# Designing a minibinder against ParE

The target was the plasmid stabilization system protein ParE from Flavobacterium.

Target sequence: MVFKVFLLPLAKKEINESIDFYESKRKGLGKEFLIHLTSYIKILKVYPHICAIKKLPHYRELPLKKFPFVIIFEISQNEVIVHSVFHTSRNSHKKP

Starting binder sequence: METENQKKVRELKELLEFAKEQRKTMYKDMKEAGGEEAFSESFGNPGSFEVMKEYFKEQIKQIKRDIVEYAEEDKRERERERERER

Folding the sequences together gives this model.
Amino acid sequence: MVFKVFLLPLAKKEINESIDFYESKRKGLGKEFLIHLTSYIKILKVYPHICAIKKLPHYRELPLKKFPFVIIFEISQNEVIVHSVFHTSRNSHKKP
Amino acid sequence: METENQKKVRELKELLEFAKEQRKTMYKDMKEAGGEEAFSESFGNPGSFEVMKEYFKEQIKQIKRDIVEYAEEDKRERERERERER
């Protein structure tokens, strides 16, 4: 079964900011981040339920391997709703 | 009557078995595609099989950790309850 993935506005903003941040550190690094993130989004289209619920009522967290980020999402019907792509070490608040 | 911690353990055990079944399906799909490289190309990214393999490994590991944690909390709650009855 293939899930439709929706990025909420906060997630879109966070992704764009992260791409810009990494590109400012090294030419092409923003692209590397996006490719890596996209690999995880593709996994969520097929196997989203393997990721256990971490926060009530339905929030799930998927850490990226190569970058210090966590995808925070929920599953509703046949859709994956990405709330945030959260930087684990730069935000003062804990993940939602 | 099932406690809240017992319910969480039961649900996590169900998730663990589902995750193992889905991993088995992924390996079957990889073999049917003609190997790891062919499977990865069907997803459009080099190394996609390796990323999926790591995903299952880490998620199954986390589910197992969570099961242990809730089972230990349930045991501690039952011990506290027995102490109050004495």

All structures and outcomes below were computed, so they are plausible predictions that no experiment has checked.

## Valine 51 to alanine and phenylalanine 56 to valine

The first variant shortened two side chains in the binder's third helix: Val51, which rested on target Tyr40, and Phe56, which rested on target Ile50. It ranked worse, so the parent sequence was kept. The variant could not be placed reliably on the target, perhaps because it offered less nonpolar surface.

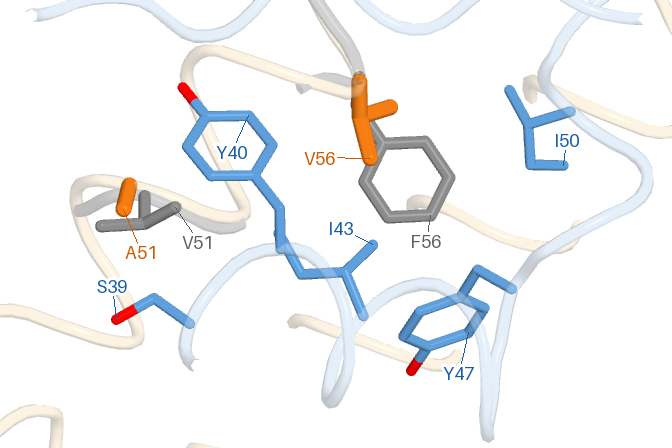
Valine 51 to alanine and phenylalanine 56 to valine are overlaid on the parent pose near target Tyr40 and Ile50, with old side chains gray, new ones orange and target residues blue. Only one of the repeated predictions is pictured each time, with dashes for its possible hydrogen bonds; the text goes by what most predictions agree on, which may be fewer bonds.

## Glutamine 22 to leucine and glycine 44 to tryptophan

Gln22, in the binder's first helix, only grazed target Tyr47, while its loop residue Gly44 had no lasting partner. With leucine and tryptophan in their places, computed binding went down. No dependable pose emerged, and either mutation could have been responsible.

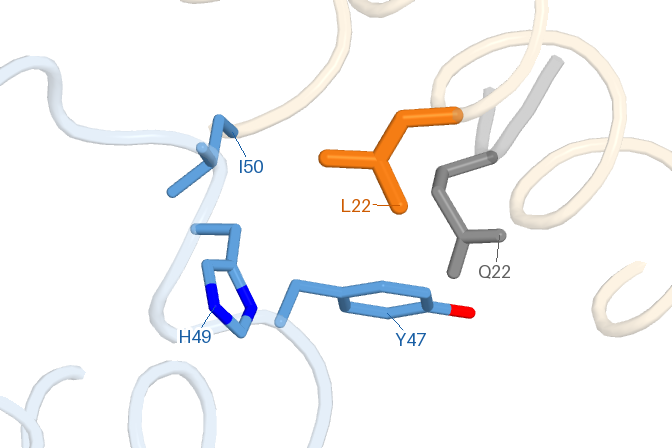
Glutamine 22 to leucine is shown beside target Tyr47, His49 and Ile50.

## Asparagine 45 to tyrosine

Asn45, in a binder loop, made a hydrogen bond to target Ser39. Tyrosine here was predicted to impair binding. The variant's placement was uncertain, but a long aromatic side chain probably could not reproduce the short amide's bond.

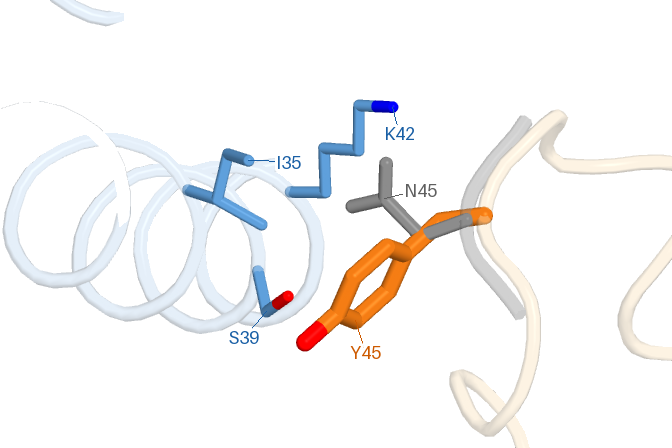
Asparagine 45 to tyrosine is overlaid on the parent pose near target Ser39 and Lys42.

## Glutamine 22 to tryptophan

This time binder Gln22, at the edge of target Tyr47, was changed alone. The modelled interface deteriorated. Tryptophan may have been too bulky, although there was no trustworthy pose to confirm that.

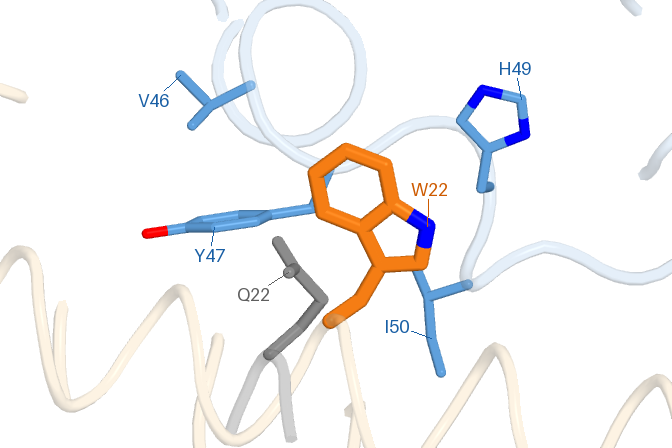
Glutamine 22 to tryptophan appears with target Val46, Tyr47 and His49.

## Leucine 15 to aspartate

Leu15, in the binder's first helix, had no consistent contact with the target. With aspartate there, computed binding went up sharply, and this variant became the parent sequence.

Asp15 formed a salt bridge with target Arg60 and lay against target Ile53. Binder Gln22 now hydrogen-bonded to both the backbone and side chain of target His49, and binder Tyr55 reached target Cys51, although binder Val51 left target Tyr40. The charge pair, which leucine could not form, probably anchored the helix and aligned its other side chains.

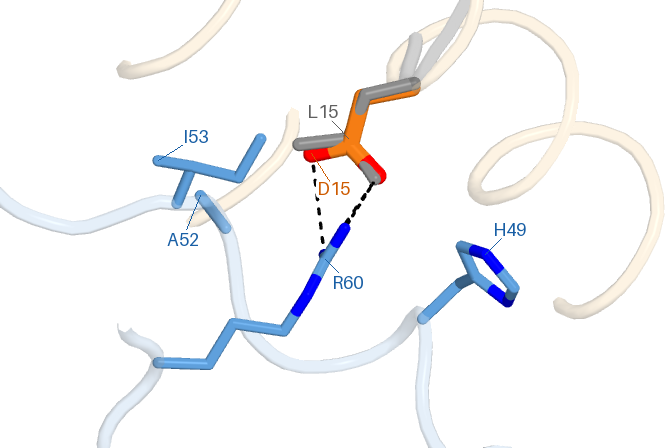
Leucine 15 to aspartate is shown near target Ile53 and Arg60, with the earlier binder overlaid on the variant's pose.

## Glutamine 22 to glutamate and tyrosine 55 to isoleucine

Binder Gln22 touched target Tyr47 and bonded to His49. In the third helix, Tyr55 covered target Ile50 and Cys51 and bonded to the Glu61 backbone. Replacing both left computed binding about level, and the parent sequence stayed.

Glu22 kept the same hydrogen bonds, plausibly because it shares glutamine's reach and polar tip. Ile55 retained only target Ile50, suggesting that the tyrosine's other contacts were dispensable in this pairing.

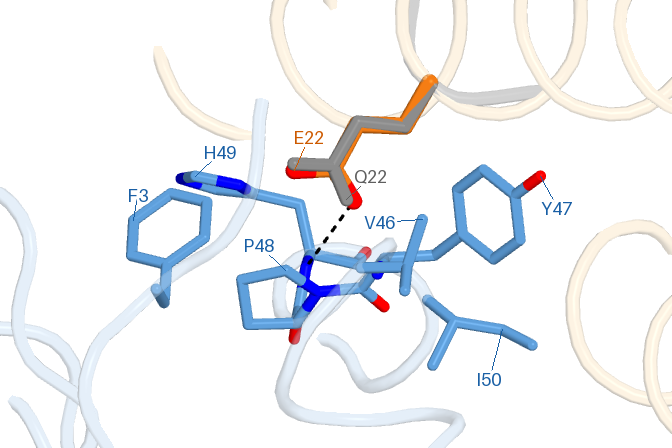
Glutamine 22 to glutamate is drawn with target Tyr47 and His49.

## Glutamine 22 to valine

Next, the binder glutamine that bonded to target His49 gave way to a short, branched side chain. The variant ranked far worse. Val22 made no such bonds and only brushed target Tyr47. The binder shifted, and its Asp15 lost target Arg60 and Ile53, which suggested that the two polar anchors supported each other.

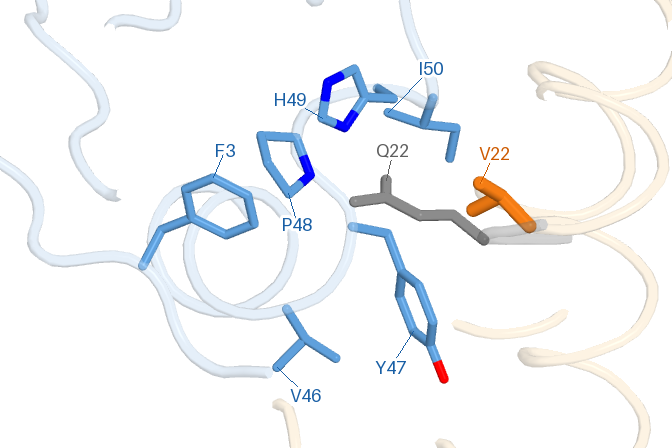
Glutamine 22 to valine is shown near target Tyr47, Pro48 and His49.

## Lysine 8 to phenylalanine

Lys8, early in the binder's first helix, had no stable partner on the target. Phenylalanine was predicted to improve binding and was carried forward.

Its ring settled against the target loop residues Ile53, Lys54, Lys55 and His58. Binder Asn5 and Glu11 gained hydrogen bonds to target Lys55 and His58, respectively. The ring likely suited the hydrocarbon stems of those lysines better than another positive charge did.

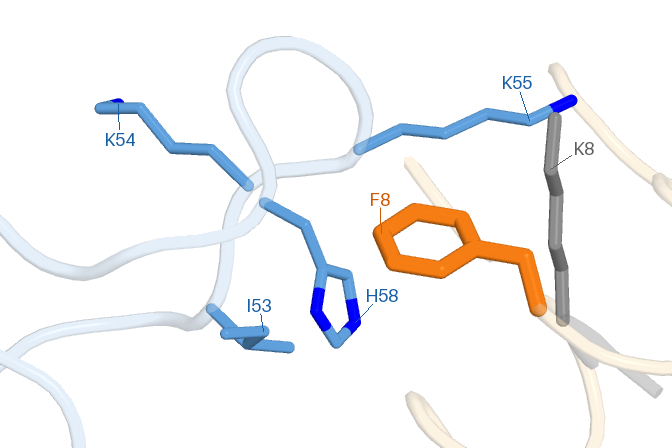
Lysine 8 to phenylalanine appears beside target Ile53, Lys54, Lys55 and His58.

## Alanine 19 to histidine

Ala19, in the binder's first helix, made only glancing contact with target His49. On mutation to histidine, the modelled interface deteriorated.

His19 touched target Ile50 and bonded to the backbone of His49 and Ile50, but binder Pro46 and Phe56 lost target His36 and Tyr47, respectively. Making room for the ring may have cost more than its bonds returned.

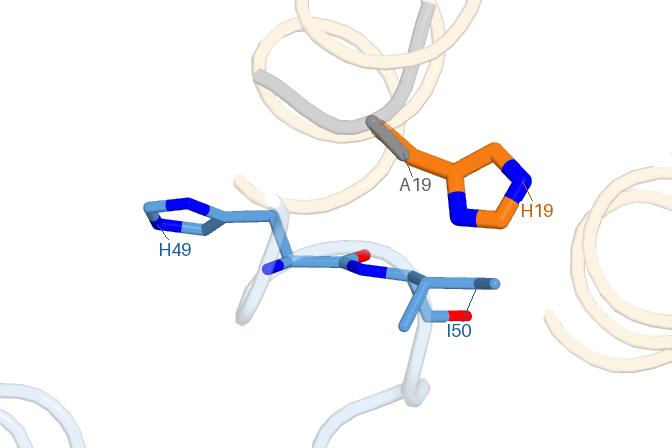
Alanine 19 to histidine is drawn with target His49 and Ile50.

## Methionine 52 to arginine

From the binder's third helix, Met52 lay across target Ile43, Tyr47 and Ile50. Computed binding went down with arginine, which still reached both isoleucines but lost the tyrosine. A charge was probably unwelcome on this nonpolar patch.

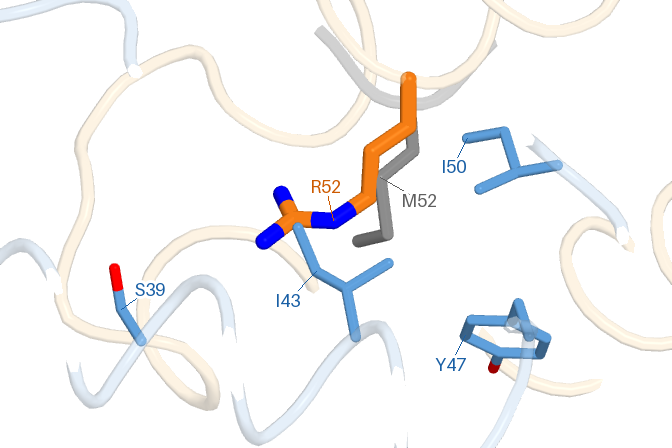
Methionine 52 to arginine is shown among target Ile43, Tyr47 and Ile50.

## Glutamate 11 to glutamine and glutamine 22 to phenylalanine

In the binder's first helix, Glu11 bonded to target His58 and Gln22 to target His49. Changing both was predicted to impair binding severely.

Gln11 moved to target Ile53, while Phe22 spread over target Phe3, Tyr47, Pro48 and His49 without hydrogen bonding. Binder Asn5 also lost its bond to target Lys55. Broader packing apparently could not replace these polar links, though the mutations' separate effects were unresolved.

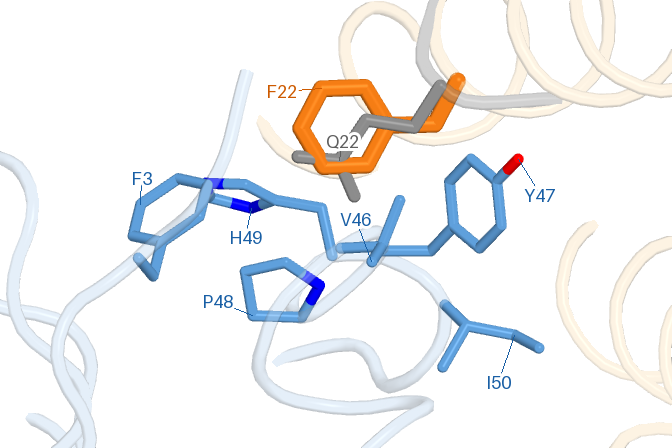
Glutamine 22 to phenylalanine appears with target Phe3, Tyr47, Pro48 and His49.

## Phenylalanine 43 to aspartate

Phe43, in the binder's second helix, covered target Lys42, Ile43, Val46 and Tyr47. The aspartate variant ranked worse. Asp43 formed a salt bridge with target Lys42 but gave up the ring's packing, which was likely a poor trade on this largely hydrophobic surface.

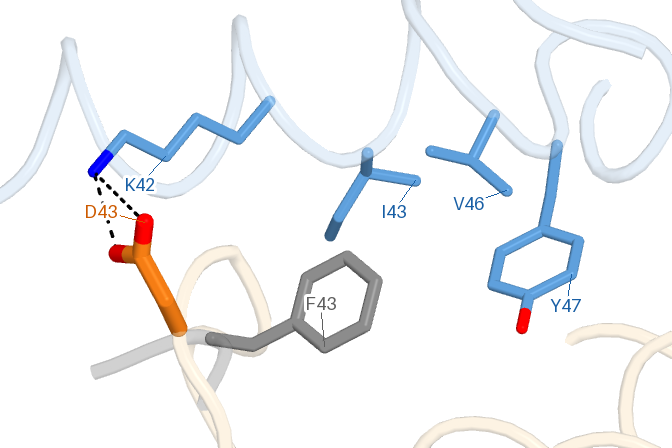
Phenylalanine 43 to aspartate is shown beside target Lys42, Ile43, Val46 and Tyr47.

## Phenylalanine 8 to leucine and leucine 12 to isoleucine

Binder Phe8 nestled against the target loop from Ile53 to His58, and Leu12, a helical turn along, skimmed target Ile53. With both mutated, computed binding went down.

Leu8 touched only target Leu56, Ile12 had no steady partner, and binder Asn5 and Glu11 lost their hydrogen bonds to the loop. Loss of the ring was a plausible cause, but it was not isolated here.

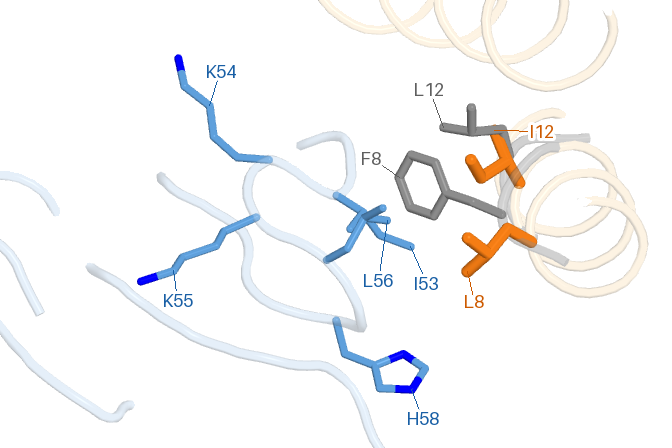
Phenylalanine 8 to leucine and leucine 12 to isoleucine are drawn near target Ile53, Leu56 and His58.

## Glutamine 59 to tyrosine

Gln59, in the binder's third helix, contacted target Ile50 and Cys51 and bonded to the Ala52 backbone. The tyrosine variant ranked about the same and was not kept.

Tyr59 touched all three residues and bonded to the target's Glu61 backbone instead. Elsewhere, gains at target Pro63 and Lys65 may have been offset by lost packing at His36, Tyr40 and His58.

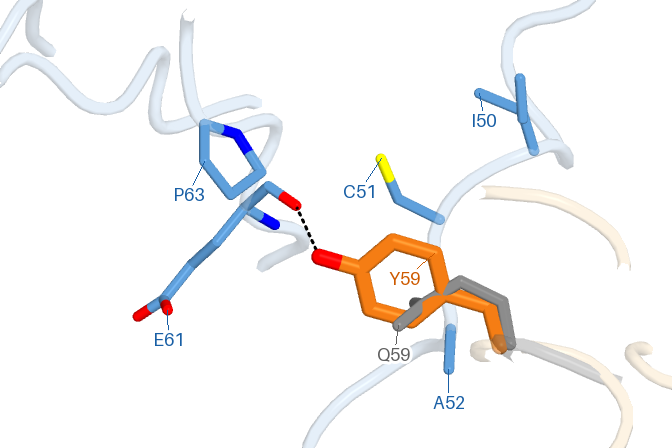
Glutamine 59 to tyrosine is shown with target Ile50, Cys51, Ala52 and Glu61.

## Glutamate 11 to isoleucine and methionine 52 to serine

Binder Glu11 bonded to target His58, and binder Met52 covered the patch around target Ile43. Mutating both made little difference to computed binding, so the parent sequence remained.

Ser52 scarcely reached target Ile50, and binder Phe8 left target Ile53 and Lys54. However, binder Phe8, Ile11, Leu12 and Tyr70 all gathered on target Leu56, a nonpolar cluster that may have compensated.

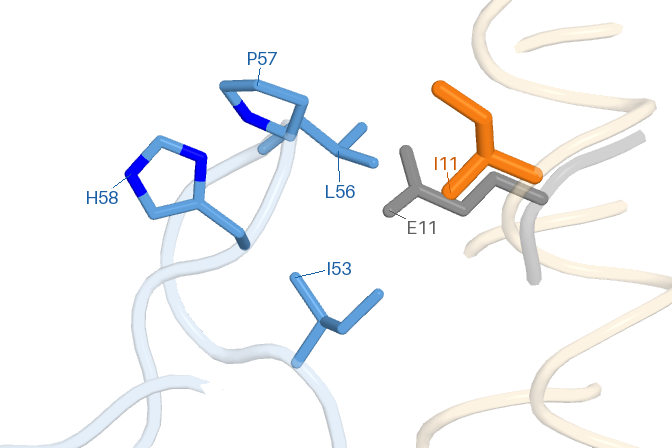
Glutamate 11 to isoleucine appears near target Leu56 and His58.

## Phenylalanine 18 to asparagine

Phe18, in the binder's first helix, leaned on target His49. With asparagine, the modelled interface was about as good as before, and the mutation was not adopted. Asn18 still touched that histidine, so the contact apparently needed no aromatic ring.

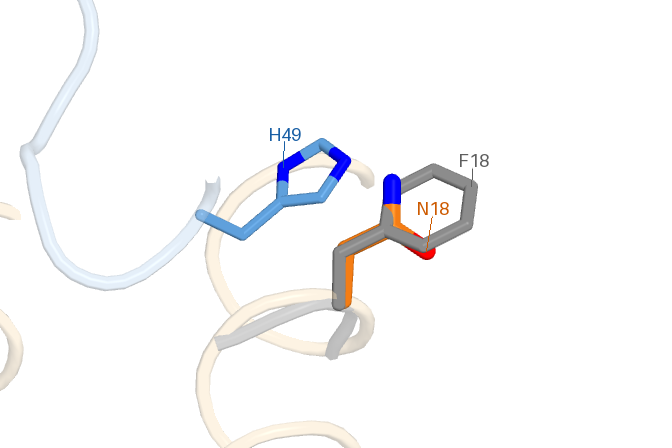
Phenylalanine 18 to asparagine is drawn beside target His49.

## Serine 48 to isoleucine and glutamine 59 to asparagine

In the binder's third helix, Ser48 made no persistent contact, while Gln59 touched target Ile50 and Cys51 and bonded to the Ala52 backbone. The modelled interface improved, and both mutations entered the parent sequence.

Ile48 packed against Ser39, Tyr40 and Ile43 on the target helix. Asn59 kept the glutamine's packing but bonded to the target's Ile50 backbone, and binder Asn45 gained a bond to target Ser39. Added hydrophobic cover and the shorter amide could each have helped.

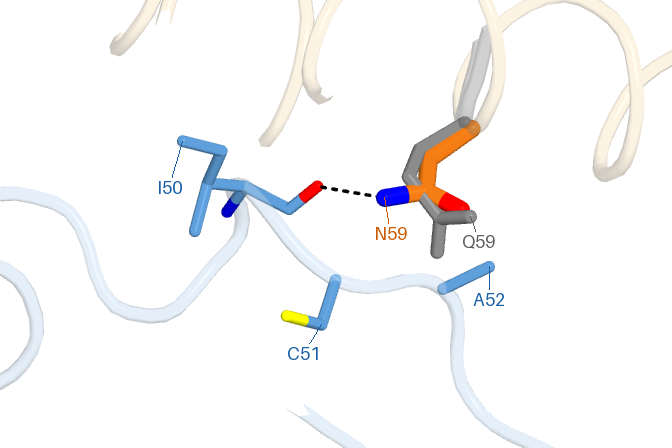
Glutamine 59 to asparagine is shown with target Ile50, Cys51 and Ala52.

## Glutamine 22 to leucine and isoleucine 48 to methionine

Binder Gln22 still bonded to target His49, and binder Ile48 sat on target Ser39, Tyr40 and Ile43. Together, leucine and methionine were predicted to impair binding. Both kept the same packing partners, but Leu22 could not make the hydrogen bonds. That loss was the likelier cause, although Met48 may have contributed.

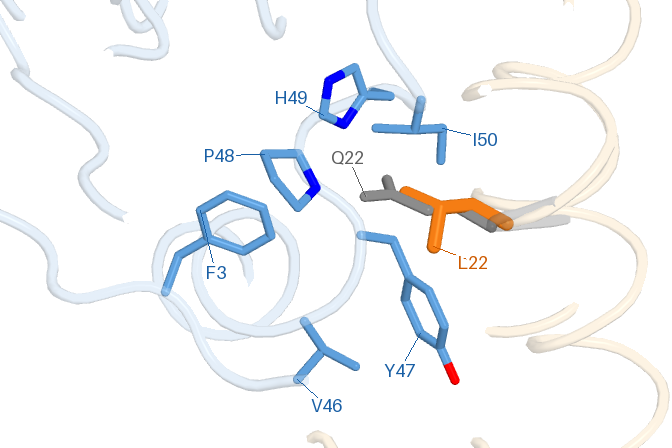
Glutamine 22 to leucine appears beside target Tyr47 and His49.

## Glutamate 54 to arginine

Glu54, in the binder's third helix, lay just within reach of target Lys65. Reversing its charge left computed binding essentially unchanged, and the parent sequence was retained. Arg54 sat close to the like-charged lysine, and the contacts did not explain why this was tolerated.

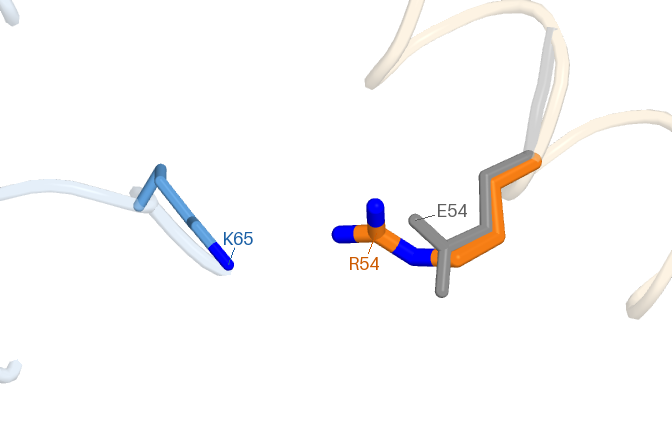
Glutamate 54 to arginine is drawn with target Lys65.

## The resulting design and what ParE wants from a binder

The best design combined leucine 15 to aspartate, lysine 8 to phenylalanine, serine 48 to isoleucine and glutamine 59 to asparagine. It ranked far better than the start.

Final binder sequence: METENQKFVRELKEDLEFAKEQRKTMYKDMKEAGGEEAFSESFGNPGIFEVMKEYFKENIKQIKRDIVEYAEEDKRERERERERER

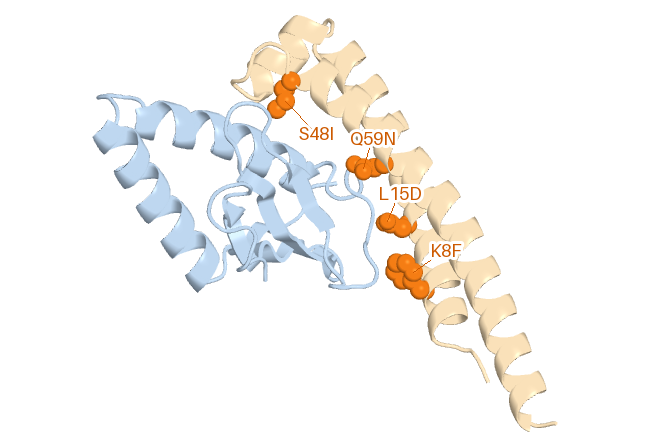
The whole complex is shown with the target pale blue, the binder pale orange and side chains that differ from the start as orange spheres.

Along the binder's first helix, the predictions favored an aromatic ring at position 8 against the target loop around Lys54, an acid at 15 facing target Arg60, and a polar side chain at 22 that could hydrogen-bond to target His49. Glutamine filled that role, and glutamate appeared tolerable.

Over the target surface around Ile43, Tyr47 and Ile50, they favored hydrophobic binder residues such as Phe43, Ile48, Met52 and Phe56, bordered by Asn45 and Asn59 for hydrogen bonding. Support for Ile48, Phe56 and Asn59 came only from paired mutations. Binder positions 18 and 54 were more permissive, as were 11, 52 and 55 in particular combinations.

The predictions argued against nonpolar or aromatic residues at binder position 22, bulky rings at 19 or 45, and charges like aspartate at 43 or arginine at 52. A new salt bridge was favored where it recruited an idle position, but not where it displaced hydrophobic packing.